The target is an FMN-binding domain-containing protein from Flavobacteriales, possibly a single domain of it.

Target sequence: MNIKSQLSKAITLMVIALLFFSFKASYWQFDKKSREIVSSSIAKIFKSQNCGIAEIDDTFYTIKKDNAIVGYLAVTDAPSKFHTFDYYILFDNKAEILKVEILHYRENWGAEICSPKWLKQFIGIDTENSQAYNNGIDGISGATLSVNSLKYDLLKTCKALKLKL

Starting minibinder: HEEHMSEEEKREKLEAMEEQFERMTEMFEGMVEEYFEHGHHGHGEDEEELEEMLEELFDEYHRLRKEYEKLEAQ

Modelled complex:
């Protein structure tokens, strides 16, 4: 039995599996309810039912009102204890956070992370100093992993947007 | 030939993934705490190396949760 041949086959299978599972759903591929939630939130925040949403990439979108960019949308997910959760961020045209909302949370515990009261802590937060950012967000007892995952992923997402602008 | 994995085999694989998740969670929480405590104001090679390692760990952590979800749903 050739161990190198078996390792090569295993690596090939893992690469093939990664290619099948590497697709990230765009905003347009989300379920209808999630798209309606995001669309309604955009309409409320930017005070227009006719905002245009245009893709930058799989994660980021421009929000246009009367052919001018008024903000941005990020749609993504982050890991929790055993699963992932889907969330979105609305930004103004200076890439400052206007809203964070969880679309799907799939754990039996820690659903407080979905609370609008808790999530409003991200609105307008300073993302340039990671220590100040971290200190500005309260912990949630029994949901430490989900909270840390969201804090890290959201900060990374904000920095990625600013690099694209 | 969709019956290639019994319920027992599926349960065992999920449990093995859960054990791996615990070790990865400990690593992630330790690294992310250090990342936030030192701030992003550092410019040294150690800060860049930590950030790269944390990003790699987080991506693998994320990918494995997606795999767990898919297996669980089968």
């Amino acid at each position: 039995m050739n161990i190198k041949s078996q390792l090569s086959k295993a690596i090939t299978l893992m690469v093939i599996a990664l290619l099948f599972f590497s697709f990230k759903a765009s905003y347009w591929q989300f379920d209808k309810k999630s798209r309606e939630i995001v669309s309604s939130s955009i309409a409320k925040i930017f005070k227009s039912q006719n905002c245009g949403i245009a893709e930058i990439d799989d994660t980021f979108y421009t929000i246009k009102k009367d052919n001018a960019i008024v903000g941005y949308l990020a749609v993504t997910d982050a890991p929790s204890k055993f699963h992932t959760f889907d969330y979105y961020i609305l930004f103004d045209n200076k890439a400052e956070i206007l809203k964070v909302e969880i679309l799907h949370y799939r754990e039996n515990w820690g659903a407080e992370i979905c609370s609008p009261k808790w999530l409003k802590q991200f609105i307008g937060i300073d993302t340039e100093n990671s220590q100040a950012y971290n200190n500005g967000i309260d912990g949630i007892s029994g949901a430490t992993l989900s909270v840390n995952s969201l804090k890290y992923d959201l900060l990374k997402t904000c920095k990625a947007l600013k690099l694209k602008l | 030939h969709e019956e290639h994995m019994s319920e027992e085999e599926k349960r065992e694989k999920l449990e093995a993934m859960e054990e791996q998740f615990e070790r990865m969670t400990e690593m992630f929480e330790g690294m992310v705490e250090e990342y936030f405590e030192h701030g992003h104001h550092g410019h040294g090679e150690d800060e860049e190396e930590l950030e790269e390692m944390l990003e790699e760990l987080f991506d693998e952590y994320h990918r494995l949760r997606k795999e767990y979800e898919k297996l669980e749903a089968q």

Every structure and binding outcome here is predicted by computation, and none has been measured.

What happens when the binder takes E to F at position 2, in its opening loop, and T to G at position 25, in its first helix? Predicted binding is greatly reduced, and no reliable pose emerges. E2 has no lasting contact, whereas T25 rests against the target's L145. Glycine removes that side chain and tends to destabilize helices, which makes it the likelier cause, though the trial does not separate the changes.

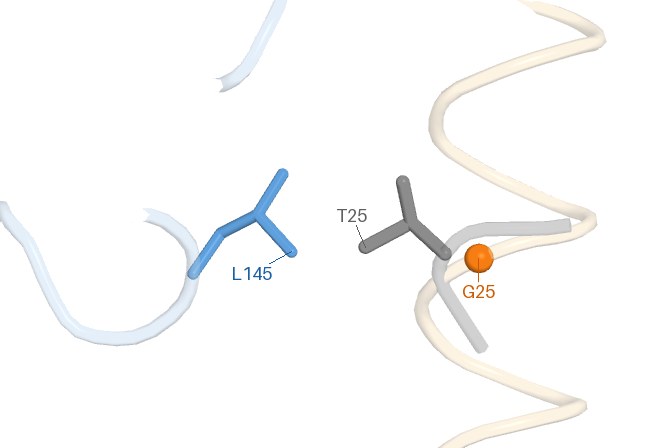
T to G at position 25 beside target L145, overlaid on the earlier pose, with the old side chain gray, the new one orange and target residues blue. Dashes in these pictures mark polar contacts in a single prediction; a bond that most other predictions lack is treated as absent in the text.

How does the design fare with E to P at position 55 and Y to M at position 61, both in the second helix? Predicted binding is improved, and both changes enter the incumbent, the best design so far. Position 55 only grazes the target before and after. Y61 lies against the target's P79 and L145, which M61 merely brushes, while the binder's F21 gains contact with both and with K81. The slimmer methionine may make room for F21, but neither change can be credited alone.

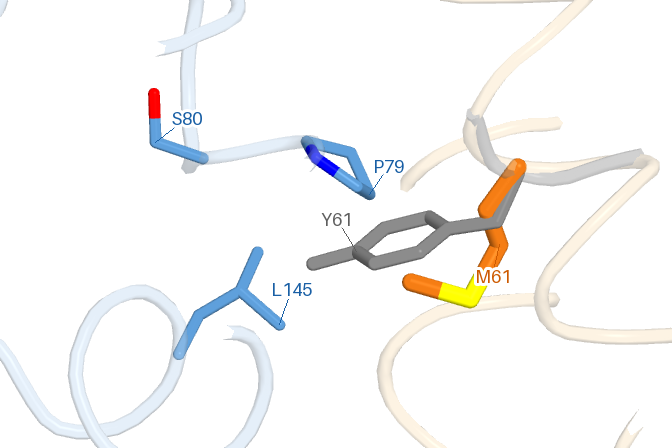
Y to M at position 61, with target P79, S80 and L145.

What follows from R to W at position 65, in the second helix? The variant is far inferior by the score and has no dependable pose. R65 lies along the target's P79, F82 and H83 and hydrogen-bonds to the backbone of K81 and F82. A rigid tryptophan probably cannot match the reach and the several hydrogen-bond donors that fit arginine to this loop.

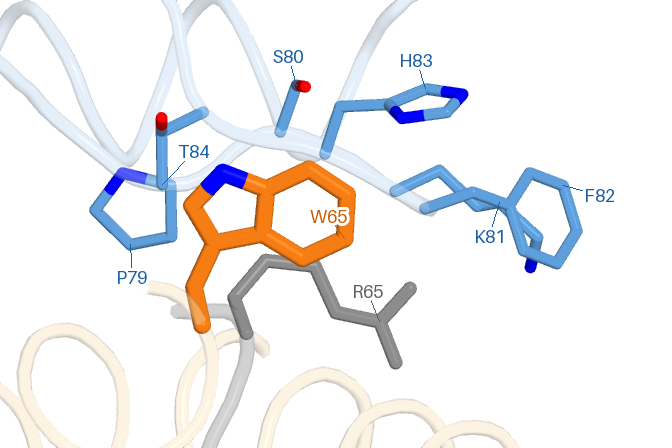
R to W at position 65, with target P79 through T84.

Does E to D at position 69, one turn farther along, make a difference? Predicted binding is essentially unchanged, so the incumbent stays. E69 touches the target's H83 and hydrogen-bonds to the T84 backbone, while the shorter D69 bonds to H83. The binder's R65 also loses contact with P79, and its K66 with T84. The even result suggests that the bond to T84 is replaceable.

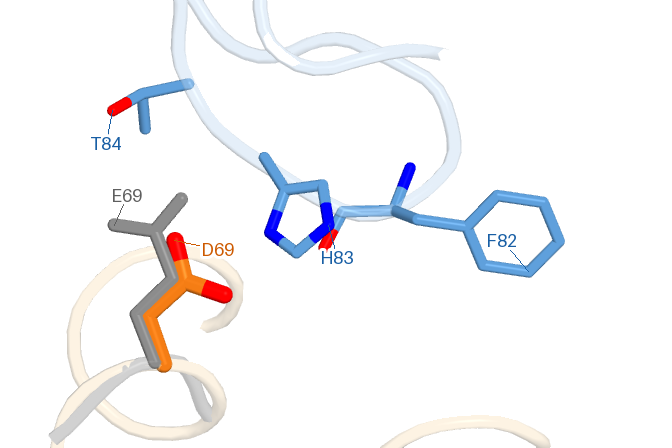
E to D at position 69 near target F82, H83 and T84, with the old binder overlaid on the new pose.

Consider G to S at position 39, in the loop between the helices, together with R to A at position 65: what results? Predicted binding is sharply reduced, with no trustworthy pose. In the incumbent, the G39 backbone hydrogen-bonds to the target's S130. Alanine is too short to reproduce the contacts of R65 and has no side-chain donors, so it is a plausible cause, although this pair alone cannot establish that.

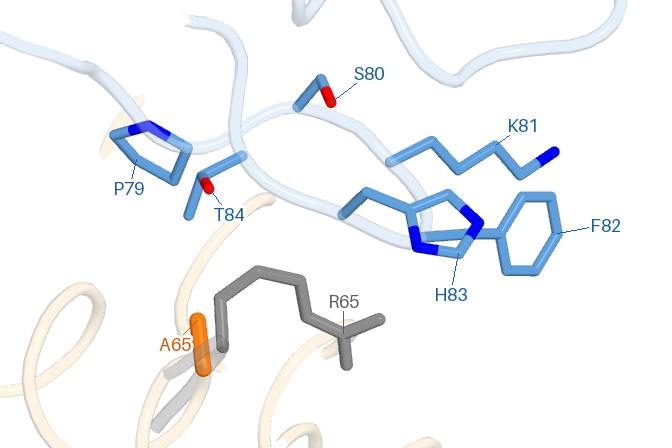
R to A at position 65 beside target P79 through T84, overlaid on the earlier pose.

And R to Y at position 65? This design is much inferior by the score, and its placement is uncertain. Tyrosine offers a ring and a hydroxyl, but no positive charge and little flexibility. As with tryptophan, aromatic bulk appears to be a poor substitute for arginine's hydrogen bonds to the target's backbone at K81 and F82.

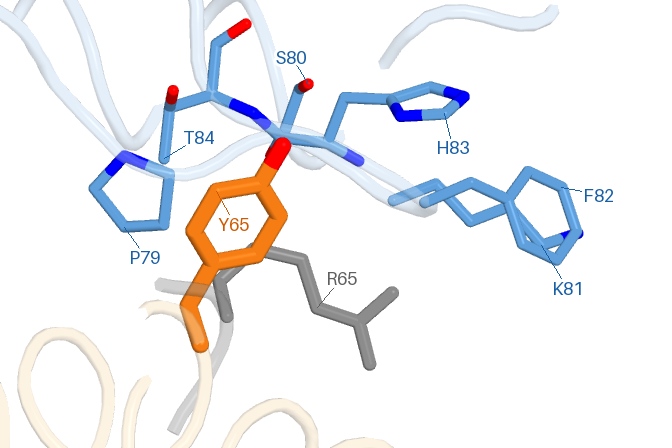
R to Y at position 65 beside target P79 through T84, overlaid on the earlier pose.

What comes of L to E at position 54 and H to E at position 62, both in the second helix? Predicted binding is heavily reduced, and the model settles on no convincing pose. L54 sits against the target's Y152, while H62 touches D77 and P79 and hydrogen-bonds to D77. One glutamate would put charge into a hydrophobic contact and the other would face an acid, so either could be responsible.

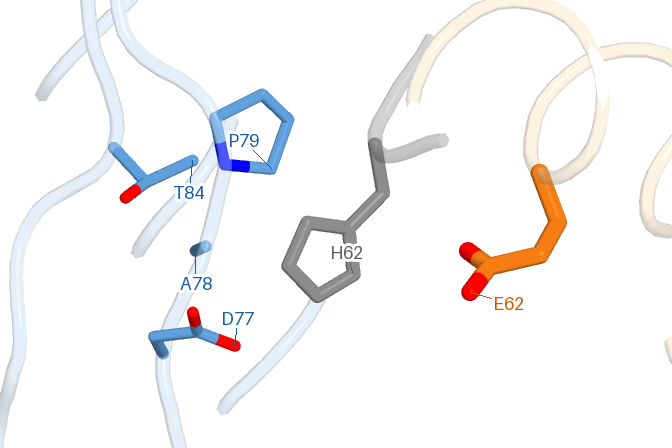
H to E at position 62 beside target D77, A78, P79 and T84, overlaid on the earlier pose.

How do G to H at position 39 and L to Y at position 54 perform together? By the score they are far inferior to the incumbent, and they yield no credible pose. Both add bulk, one where the binder's loop bonds to the target's S130 and the other where leucine meets Y152. Crowding at either site is possible, but the trial cannot tell which matters.

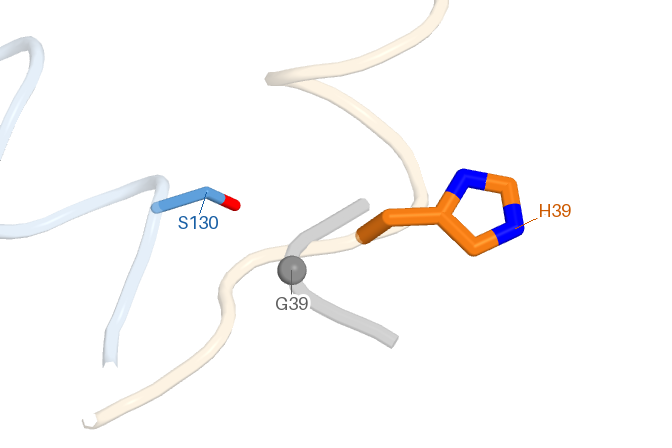
G to H at position 39 beside target S130, overlaid on the earlier pose.

What is the effect of F to H at position 28, in the first helix? Predicted binding is strongly reduced. F28 nestles among L145, N148, S149 and Y152 on a target helix, whereas H28 only skims S149. The binder's F21 also leaves P79 and L145 for F82. Histidine keeps a ring but is smaller and more polar, so this patch seems to need a large hydrophobic side chain.

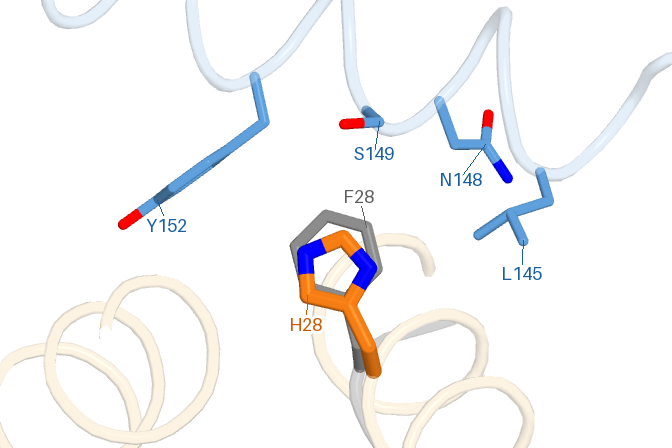
F to H at position 28, with target L145, N148, S149 and Y152.

What about F to Q at position 36, near the end of the first helix? The design is markedly inferior by the score. F36 contacts the target's Y133, N134, K151 and L155, and its backbone bonds to S130. Q36 keeps only N134. The pose shifts, pulling the binder's F28 off L145 and N148 and bringing in new contacts with the target's L13, I16 and F20. The phenyl ring therefore looks like an anchor between two target helices.

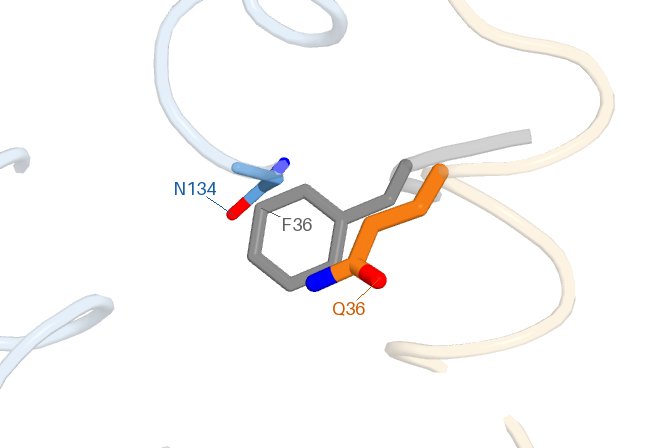
F to Q at position 36 near target N134, with the old binder overlaid on the new pose.

Where do F to P at position 36 and E to M at position 69 leave the design? Predicted binding is reduced. P36 makes no lasting contact, the binder's V32 and Y35 lose the target's Y152, and Y35 loses its bond to K159. M69 gives up the T84 backbone bond but lies against H83, T84 and R106. Losing the phenyl ring probably outweighs any benefit there, though the effects are not separated.

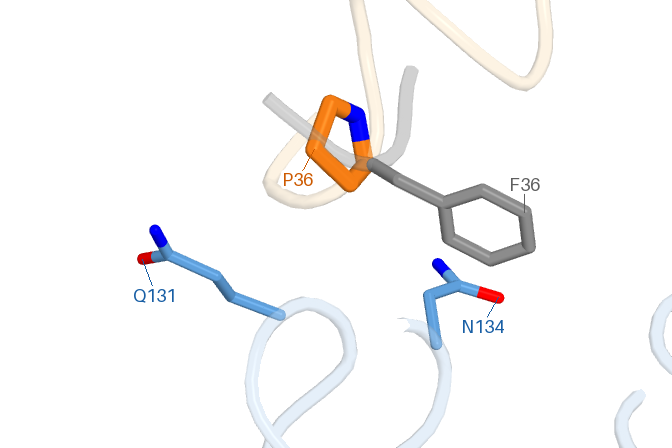
F to P at position 36 near target Q131 and N134, with the old binder overlaid on the new pose.

What does E to A at position 69 do? The variant is superior by the score and becomes the incumbent. A69 barely reaches the target's H83, and the bond to T84 is gone. The binder's E18 and F21 now meet F82 and its M61 meets P79, while F21 leaves P79, K81 and L145. The contacts do not clearly explain the gain, although alanine's preference for helices may help.

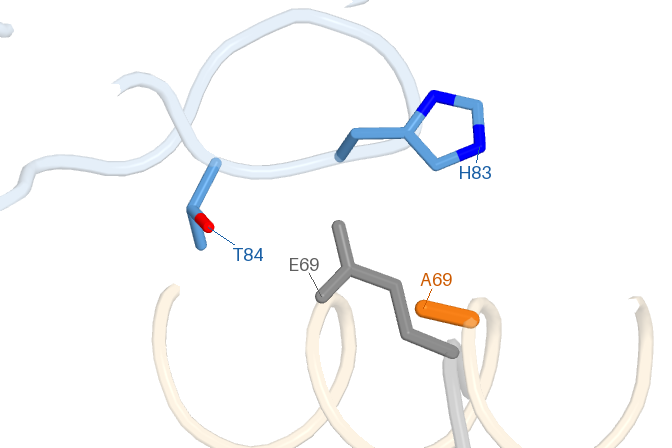
E to A at position 69, with target H83 and T84.

How does E to N at position 29, in the first helix, compare? Predicted binding is about the same, and the change is not kept. E29 hydrogen-bonds to the backbone of the target's L145, whereas N29 bonds to N148. One polar contact seems to stand in for the other, with no need for a negative charge.

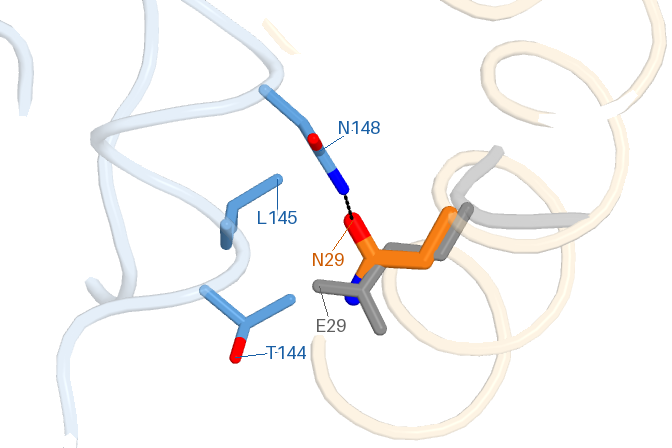
E to N at position 29, with target T144, L145 and N148.

What happens with G to S at position 39 by itself? The score hardly moves, and the incumbent keeps glycine. The backbone bond to the target's S130 gives way to glancing contacts with N129, S130 and Q131, while the binder's E29 picks up N148. Since serine is tolerated here, the earlier loss with serine 39 and alanine 65 points toward the alanine.

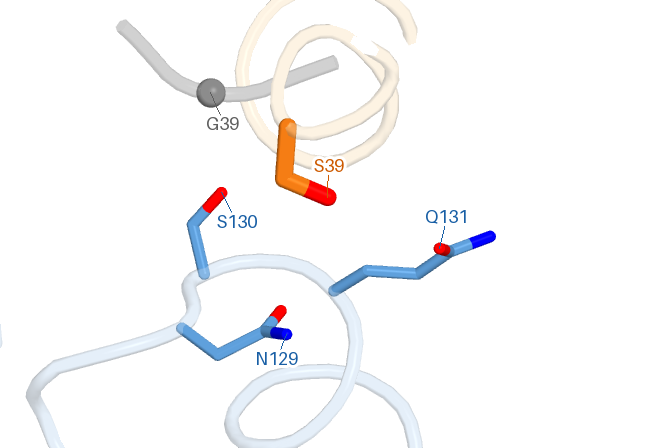
G to S at position 39, with target N129, S130 and Q131.

Does Y to H at position 35, in the first helix, matter? Predicted binding is effectively unchanged, so tyrosine remains. Both rings lie against the target's Y152. Histidine preserves the contact here, unlike at position 28, perhaps because this position is nearer the rim of the interface.

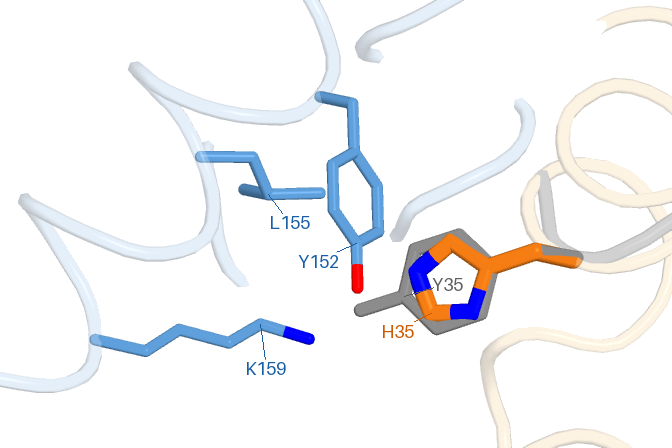
Y to H at position 35, with target Y152, L155 and K159.

What results from F to K at position 21, also in the first helix? There is a large reduction in predicted binding. F21 rests on the target's F82, whereas K21 hydrogen-bonds to that residue's backbone. Among other shifts, the binder's E18 loses F82 and its F36 loses L155. A new hydrogen bond apparently cannot repay the loss of contact between two aromatic rings.

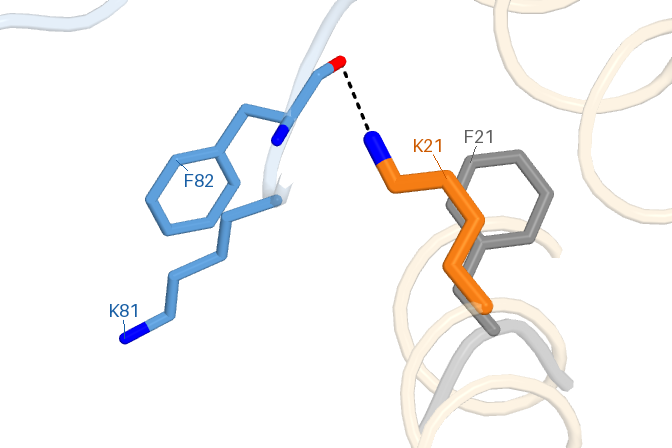
F to K at position 21 near target K81 and F82, with the old binder overlaid on the new pose.

How does the design respond to E to L at position 67, in the second helix? It is level with the incumbent by the score, and the change is dropped. Neither side chain holds any lasting contact with the target, so the added hydrophobic surface presumably has nothing to bind.

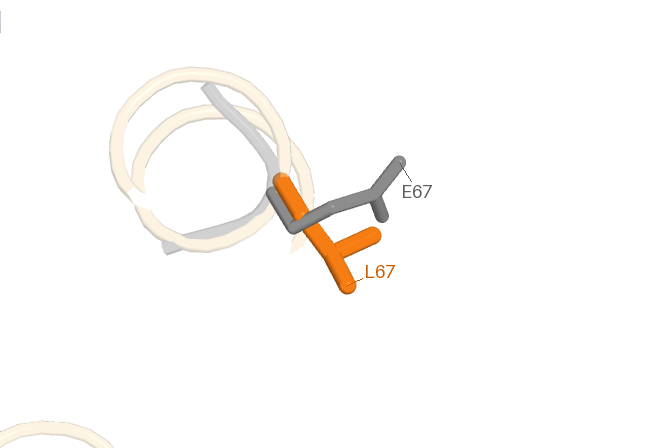
E to L at position 67, with no target residue close enough to draw.

What do E to N at position 29 and R to A at position 65 do together? Predicted binding is greatly reduced. N29 again bonds to the target's N148. A65 retains only H83, losing P79, F82 and the backbone bonds that R65 makes to S80 and K81 in this incumbent. The pose shifts, and the binder's Y35 and F36 also lose contacts. Because asparagine 29 alone is neutral, the loss of arginine is the likely cause.

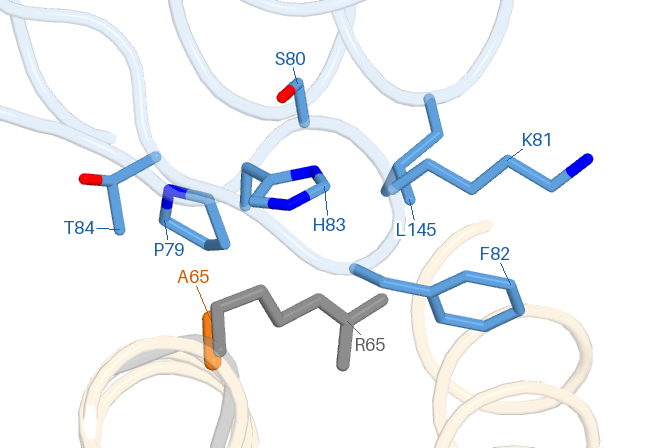
R to A at position 65, with target P79 through T84 and L145.

The best design overall carries E to P at position 55, Y to M at position 61 and E to A at position 69. It is superior to the start by the score, and its interface is predicted with confidence.

Final sequence: HEEHMSEEEKREKLEAMEEQFERMTEMFEGMVEEYFEHGHHGHGEDEEELEEMLPELFDEMHRLRKEYAKLEAQ

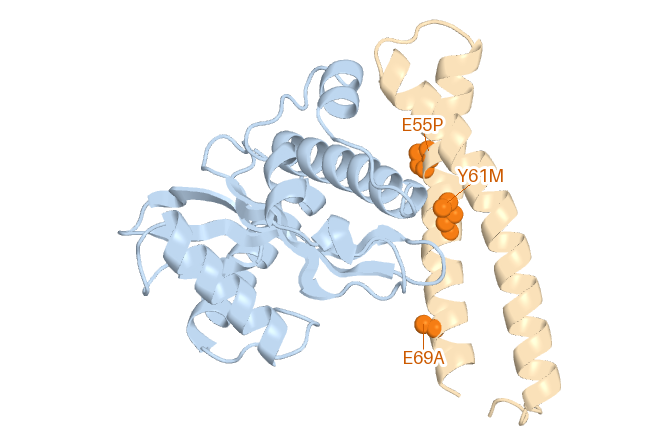
The final complex, with the target pale blue, the binder pale orange and side chains that differ from the start as orange spheres.

For this target, the predictions favor three phenylalanines along the binder's first helix: F21 against the target's F82, F28 against the patch from L145 to Y152, and F36 among Y133, N134, K151 and L155. On the second helix they favor R65, whose long side chain follows the target's P79 to H83 and bonds to its backbone. The binder's L54 near Y152 and H62 near D77 also seem worth keeping, though they are changed only in pairs, and its F58 and K66 contact the target but remain untested.

Alanine is favored over an acid at binder position 69, and methionine 61 is favored in combination with proline 55. Positions 29, 35, 39 and 67 each tolerate a substitution without predicted gain. The predictions argue most clearly against polar or charged replacements for the three phenylalanines, and against exchanging arginine 65 for an aromatic ring or alanine.